This tutorial concerns a PqqD family protein from Bacilli; PqqD proteins are best known as peptide chaperones in the making of the redox cofactor PQQ.

Target sequence: MVRKVKRELKIINQDDGAMVLDKSRGIYFQVNAAGVIMLEGLSRGMTMDELVKKLENTFSIDYAQAKTDVNEFIDLLKEMELA

The binder is a 64-residue minibinder.

Starting design: MSARERALAKLREILRRLREKYGDIRVEEDEENLRARVYTSDGLIIDVGVTERGSVLIRIRPRR

The two are predicted to dock like this:
């Protein structure tokens, strides 16, 4: 089961990614373009399959690579306590 | 260049930019896991994470 991304995130898009504010803790995050796509998708409640498909289409990569990207990013979110 | 080599280059570039921005910093690197922790002189802890596929997440918080 994919962990729920906090709903109090304010995402502020920038040239090469986004600034992310976790209002509940007053902590800032920065993500790059790939990260902002995945974080926005997770915050909207996309399933794992939906997110993988979105990466496939956005970056023109195959399913296995997209799934790896998503899993690695979700692990990183958990490590940094954002999900 | 391999995906891992590209990810390491991203990590090192991020650290270089943090040194430029914050000046005198203390850096604890874990290159095996593509991670670093940065302590700034003005009391921030900055955690840097890069995935092998090139996604980046940086967390900026006070020491407390």

The site combines a target strand, G26 to V31, with nearby helix residues, including Q65 to F73 and L76 to M80, and the loop residues N32, E81 and L82. The binder's strand 4, residues 54 to 61, runs along the target strand, while its loop at 52 and 53 lies near the helices. Each mutant below is compared with the parent sequence, meaning the best design so far. Everything here, structures and outcomes alike, comes from computer models; no experiment has checked it.

## Mutant 1: E52K, V56F, I60Y

Problem: Three swaps arrive together: E52K in the loop, and V56F and I60Y on strand 4. What happens to binding?

Solution: The mutant is predicted to improve binding by a large margin, and all three swaps are carried forward. Binder E52 sits close to target E72, two like charges; K52 forms a salt bridge with it instead, a likely part of the gain. F56 packs on Q30, V31 and N32, and Y60 adds packing on Y28 and Q30 plus a hydrogen bond to Q30. The swaps' shares can't be separated.

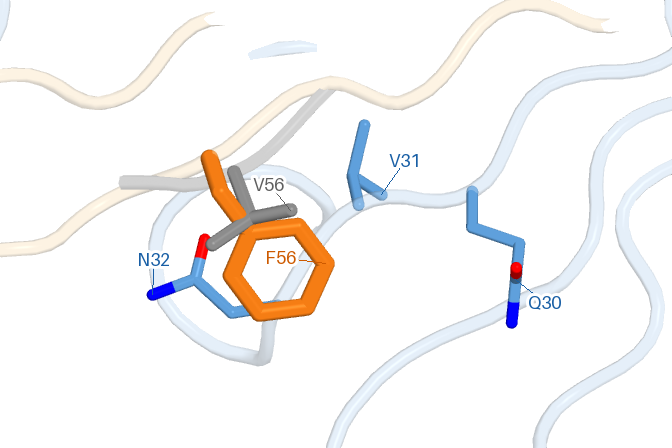
V56F in close-up, with the old side chain gray, the new one orange and target residues Q30, V31 and N32 blue. Each close-up shows one of several predicted models, with close polar atoms joined by dashes; the discussion ignores those that don't recur across predictions.

## Mutant 2: R35T

Problem: R35 sits on strand 2, facing a target helix. Can a short, uncharged threonine replace it?

Solution: R35T is predicted to impair binding severely, so the parent sequence stays. R35 packs on target L76 and forms a salt bridge with E79. T35 hardly reaches L76 and has no charge to offer E79, which probably explains much of the loss.

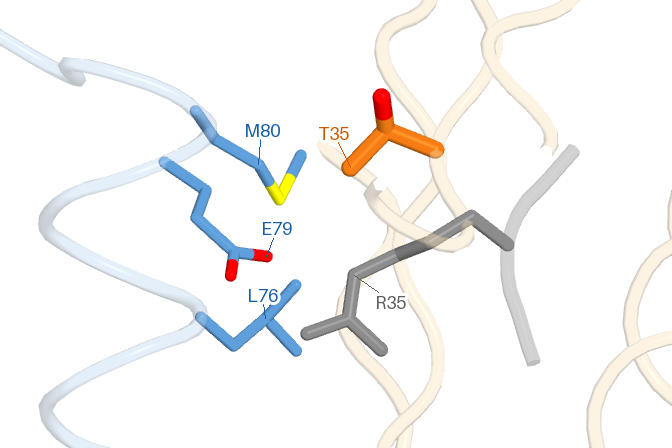
R35T beside target residues L76, E79 and M80.

## Mutant 3: I58F

Problem: I58 lies mid-strand 4, beside target Q30. Does a larger, aromatic side chain work here?

Solution: This swap is predicted to impair binding badly, and it is dropped. In the parent sequence, I58 pairs backbone to backbone with Q30 and packs on it. With F58 the model finds no trustworthy complex, so there are no new contacts to read; the ring's extra bulk may be the difficulty.

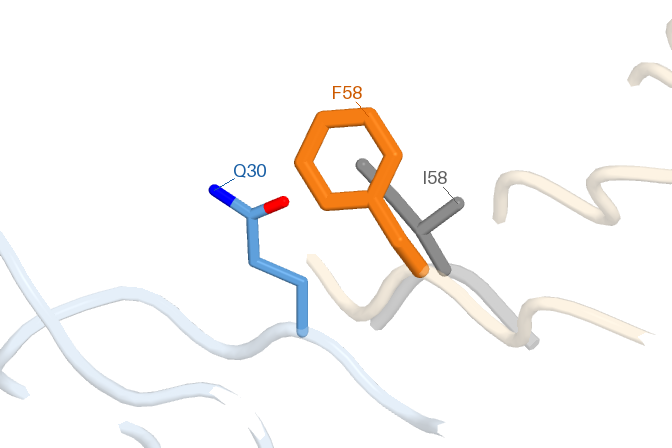
I58F beside target residue Q30.

## Mutant 4: D47E, I58K, Y60V

Problem: D47E lengthens an acid on strand 3, I58K puts a charge on strand 4, and Y60V removes a ring there. What is the combined effect?

Solution: Binding is predicted to suffer greatly, and the parent sequence is kept. K58 retains the backbone pairing with Q30 and even adds a hydrogen bond to it. E47 loses most of D47's packing on M80. V60 keeps its backbone pairing with Y28 but loses the packing on Y28 and Q30 and the hydrogen bond to Q30, which valine's nonpolar side chain cannot make. That may matter, though the bundle doesn't isolate it.

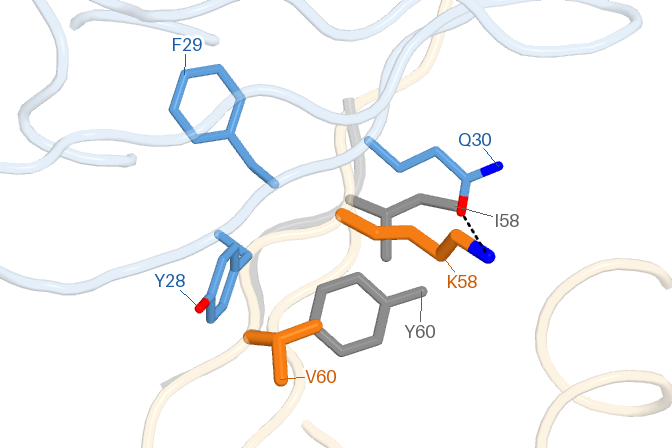
Y60V and I58K near target residues Y28, F29 and Q30.

## Mutant 5: S55W, L57Y, Y60R

Problem: Three strand 4 positions change at once: S55W, L57Y and Y60R. Does the strand still fit?

Solution: The combination is predicted to impair binding heavily, and none of it is kept. Before the swaps, S55 hydrogen-bonds to target D69, L57 is buried among F29, F73, L76, L77, M80 and L82, and Y60 holds Y28 and Q30. Afterwards no reliable complex emerges. Bulk and polarity introduced around L57's nonpolar pocket are plausible causes, but no single swap can be blamed.

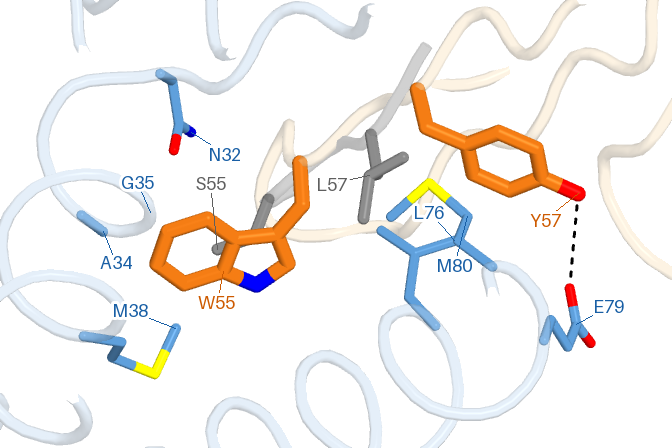
L57Y and S55W near target residues N32, M38, L76 and M80.

## Mutant 6: K52N, F56L, L57W

Problem: K52N removes a loop charge, F56L trades a ring for a smaller side chain, and L57W does the reverse. Is that a fair exchange?

Solution: No: a large loss of binding is predicted, and the parent sequence stands. K52 has its salt bridge with E72, F56 its packing on Q30, V31 and N32, and L57 its nonpolar pocket. The modelled mutant has no dependable pose. Asparagine cannot replace the lysine's charge, one possible factor among three.

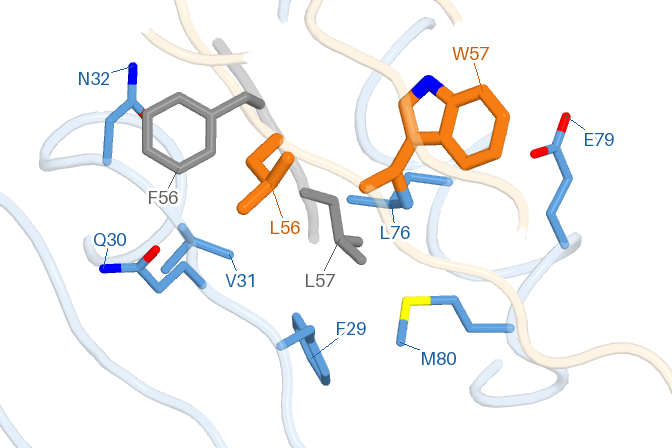
L57W and F56L near target residues F29, V31, N32, L76 and M80.

## Mutant 7: R35M, G49Y, G54R

Problem: R35M removes a charge on strand 2, while G49Y and G54R put large side chains where strands 3 and 4 have glycine. Can the interface absorb this?

Solution: The mutant is predicted to impair binding strongly, and it goes no further. R35 packs on L76 and pairs with E79, a salt bridge that methionine cannot form. The two glycines make only slight contact, G49 with L76 and M80, G54 with N32. The model gives no credible new arrangement, so the swaps' effects stay entangled.

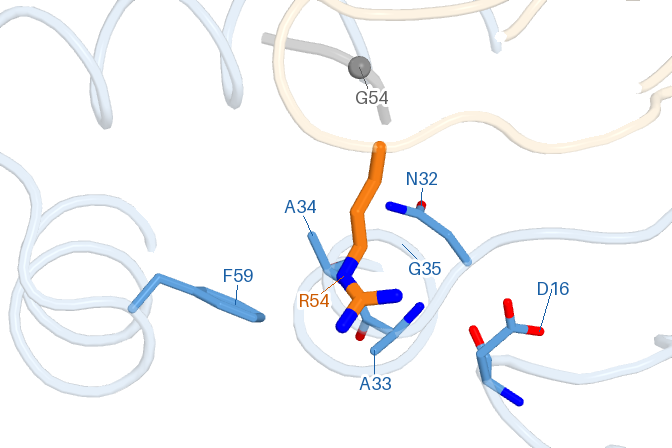
G54R, laid onto the earlier design's pose, near target residues N32, A34 and F59.

## Mutant 8: R53Y

Problem: R53, in the loop, forms a salt bridge with target D69. Is it worth giving up for a tyrosine?

Solution: Yes: R53Y is predicted to improve binding clearly, and it joins the parent sequence. R53 also packs on I61 and D69. Y53 packs on Q65 and T68 instead, and its aromatic ring may suit that helix surface better than a long charged chain does. K52's packing on E72 is lost along the way.

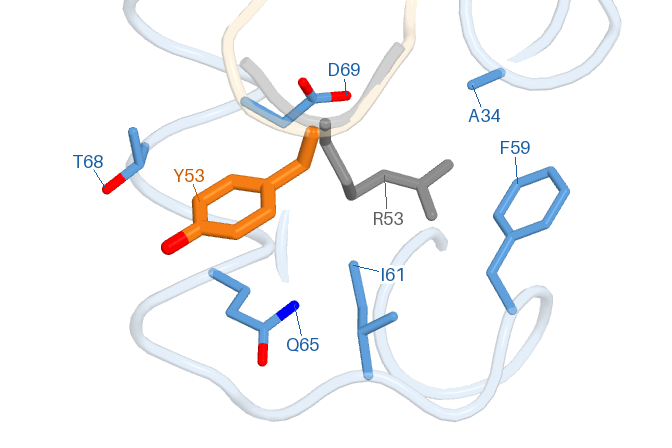
R53Y near target residues I61, Q65, T68 and D69.

## Mutant 9: L57V, I58N, R59F

Problem: Three neighbors on strand 4 change: L57V shortens, I58N turns polar and R59F loses its charge. What follows?

Solution: Binding is predicted to collapse, and the parent sequence remains. L57 fills the pocket around F29, L76, L77, M80 and L82; I58 pairs with Q30; R59 packs on I27, F29 and M80 and forms a salt bridge with E81. The new version yields no convincing complex. Phenylalanine cannot keep that salt bridge, but its share of the loss is unknown.

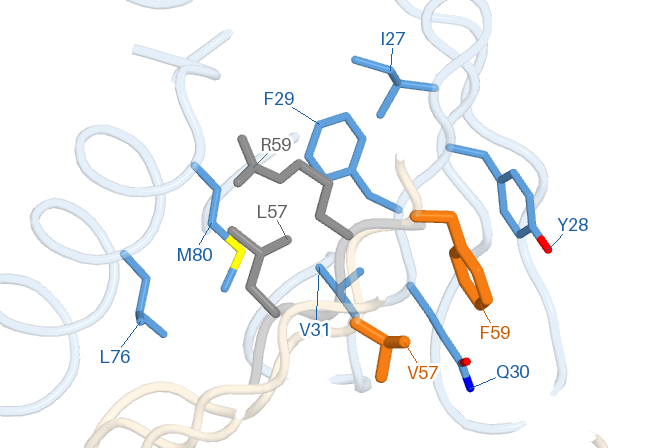
L57V and R59F, laid onto the earlier design's pose, near target residues I27, F29, L76 and M80.

## Mutant 10: R59A

Problem: Here R59 changes alone, cut back to alanine. How much does its side chain matter?

Solution: R59A is predicted to impair binding, plainly but less drastically than many swaps so far, and it is rejected. R59's side chain packs on I27, F29 and M80, hydrogen-bonds to M80's backbone and forms a salt bridge with E81. A59 only grazes the strand and M80. The lost charge and reach likely account for the drop, even though binder R61 picks up a hydrogen bond to M80's backbone.

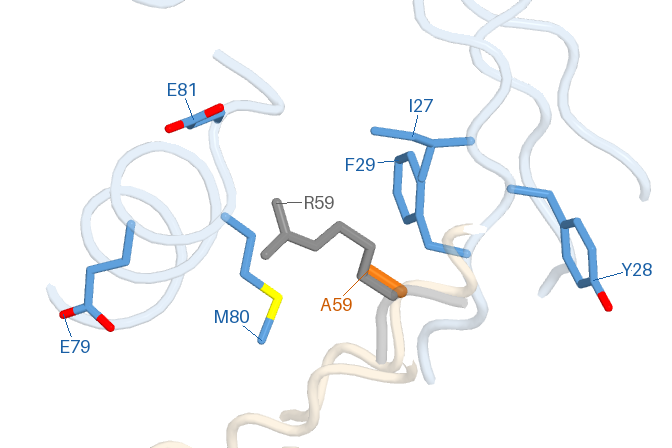
R59A near target residues I27, F29, M80 and E81.

## Mutant 11: V48I, F56V, R64Q

Problem: F56V returns strand 4 to its original valine, V48I adds a little bulk on strand 3, and R64Q removes a charge at the chain's end. Does anything change?

Solution: Binding is predicted to improve clearly, and all three swaps are carried forward. V56 keeps the backbone hydrogen bond to N32 and the packing on it, but gives up F56's packing on Q30 and V31. Residue 48 has only marginal contact with M80 before and after, and residue 64 has no lasting contact either way. Y53 and S55 gain backbone hydrogen bonds to D69, but the contacts don't show which swap helps.

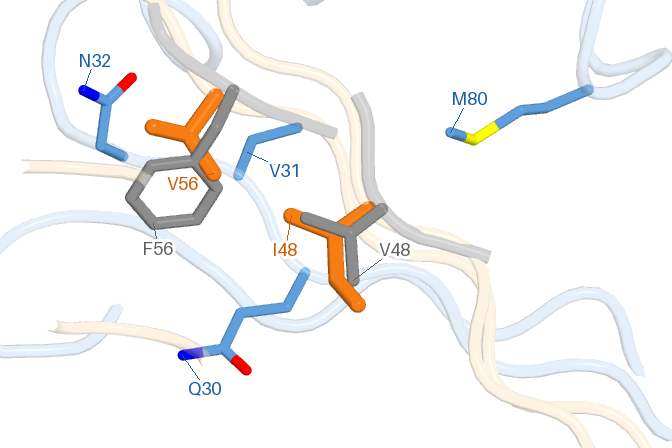
F56V and V48I near target residues Q30, V31, N32 and M80.

## Mutant 12: D47Q, L57R, R59E

Problem: D47Q removes a charge, L57R adds one, and R59E reverses one. Can the site accept the new pattern?

Solution: A severe loss of binding is predicted, and the parent sequence is retained. D47 packs on M80, L57 sits among F29, L76, L77 and M80, and R59 pairs with E81. No well-defined complex replaces these. R59E would set an acid where the parent sequence meets target E81, a likely charge clash, though the other swaps may contribute.

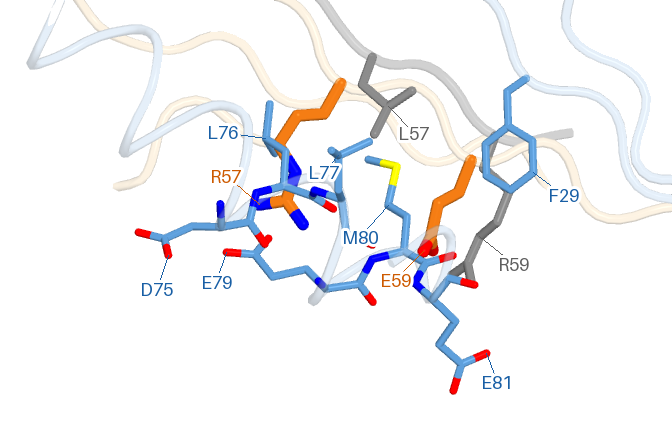
L57R and R59E, laid onto the earlier design's pose, near target residues F29, L76, L77, M80 and E81.

## Mutant 13: G54A

Problem: G54 starts strand 4. Does one added methyl group matter?

Solution: G54A is predicted to leave binding about unchanged, so the parent sequence keeps its glycine. Both residues make backbone hydrogen bonds to N32 and D69, which a small side chain apparently does not disturb.

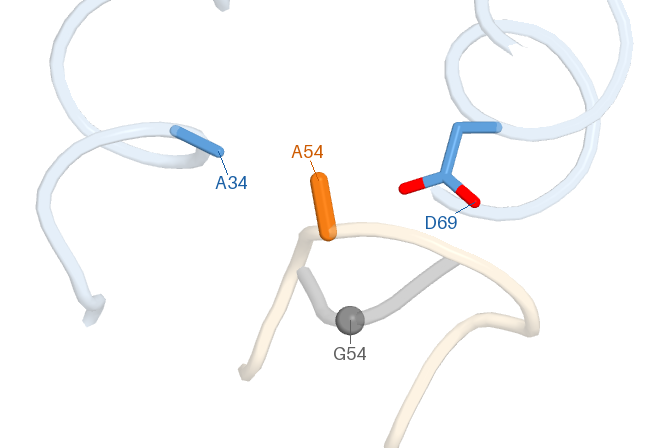
G54A near target residues A34 and D69.

## Mutant 14: D47N, R59Y, Y60E

Problem: D47N and R59Y each remove a charge, and Y60E adds one beside the target strand. How does binding respond?

Solution: It is predicted to weaken greatly, and the swaps are discarded. Y59 keeps the packing on I27, F29 and M80 but not the salt bridge with E81. E60 loses the backbone pairing with Y28 and the hydrogen bond to Q30, and N47 barely meets M80. Losing polar partners at 59 and 60 may explain part of this.

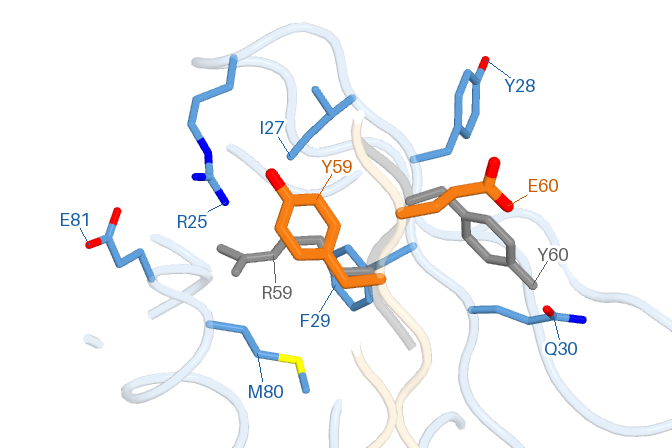
R59Y and Y60E near target residues I27, Y28, Q30, M80 and E81.

## Mutant 15: Y60I

Problem: Now Y60 changes alone, to the isoleucine of the starting design. Is the ring needed?

Solution: Apparently so: Y60I is predicted to impair binding by a large margin, and Y60 stays. I60 keeps the backbone pairing with Y28 but loses the packing on it and the hydrogen bond to Q30, which a nonpolar side chain cannot form.

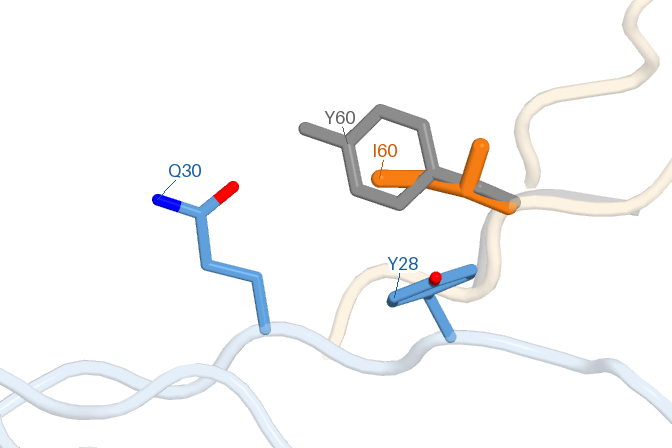
Y60I near target residues Y28 and Q30.

## Mutant 16: R35K, T51Y, S55N

Problem: R35K keeps its charge, while T51Y and S55N enlarge two polar side chains on strands 3 and 4. Are these gentle enough?

Solution: They are not: binding is predicted to fall sharply, and the parent sequence holds. T51 and S55 both hydrogen-bond to D69, T51 also packs on E72 and F73, and R35 pairs with E79. The mutant gives no usable pose. Added size at 51 and 55 may be a problem, but the trio cannot be untangled.

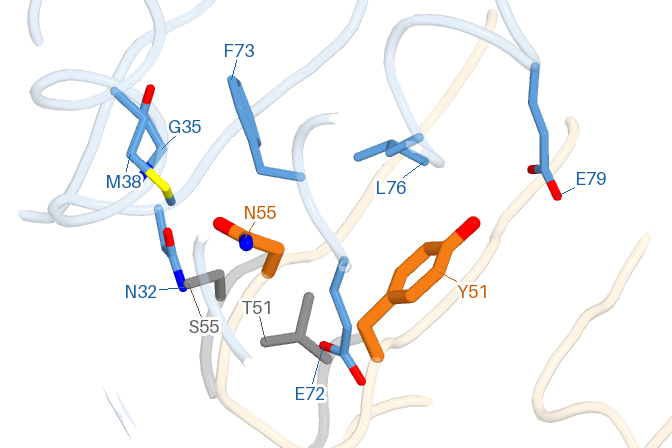
S55N and T51Y near target residues N32, M38, E72, F73 and L76.

## Mutant 17: L57F

Problem: L57F alone swaps one nonpolar side chain for a larger one. Does the pocket welcome it?

Solution: The swap is predicted to impair binding badly, and L57 stays. F57 still packs on F29, L77 and M80 and even gains V31, F73 and L82, but it loses L76, and R59 loses its salt bridge with E81. The ring's size may disturb its neighbors; the contacts alone don't fully explain so large a drop.

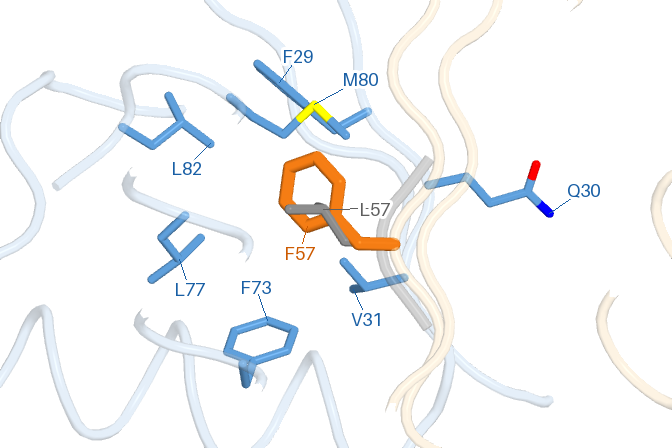
L57F near target residues F29, V31, F73, L77 and M80.

## Mutant 18: S55D, V56I, L57E

Problem: S55D and L57E add two acids to strand 4, with V56I between them. What do they do?

Solution: Binding is predicted to drop heavily, and the parent sequence is unchanged. S55 hydrogen-bonds to D69, V56 to N32, and L57 packs on F29, L76, L77 and M80. No reliable complex forms in the model. An acid at 55 would face acidic D69, and that repulsion is one possible cause among three swaps.

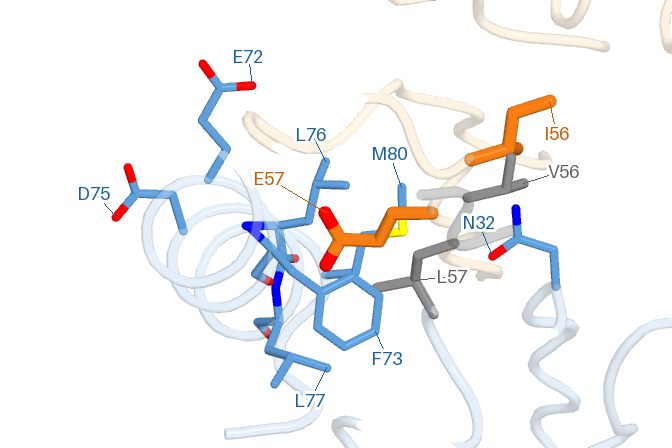
L57E and V56I, laid onto the earlier design's pose, near target residues N32, L76, L77 and M80.

## What this target wants

The best design carries V48I, E52K, R53Y, I60Y and R64Q relative to the start, and is predicted to bind far better.

Final design: MSARERALAKLREILRRLREKYGDIRVEEDEENLRARVYTSDGLIIDIGVTKYGSVLIRYRPRQ

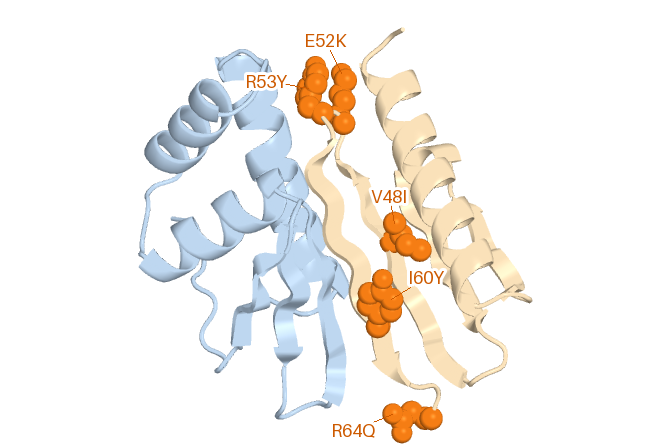
The whole final complex, with the target pale blue, the binder pale orange and the side chains that differ from the start as orange spheres.

The predictions favor a binder strand paired with target strand residues Y28 to N32 and flanked by well-placed charges. The clearest lessons come from single swaps. Position 35 wants arginine, near L76 and E79. Position 57 wants leucine among F29, L76, L77 and M80; even phenylalanine fails there. Position 58 favors isoleucine over phenylalanine beside Q30. Position 59 wants arginine, which meets both M80 and E81, and position 60 wants tyrosine for Y28 and Q30. In the loop, tyrosine at 53 beats arginine. Position 54 takes glycine or alanine equally well.

Other lessons are less certain because swaps came together. Lysine at 52 suits acidic E72 better on charge grounds, and valine at 56 appears sufficient. Small polar residues at 51 and 55 are best left near D69, and aspartate at 47 near M80, since every mutant that changes them fares much worse, always alongside other swaps. Above all, the predictions advise against charge or extra bulk in the pocket at 57, and against losing the positive charges that face E79 and E81.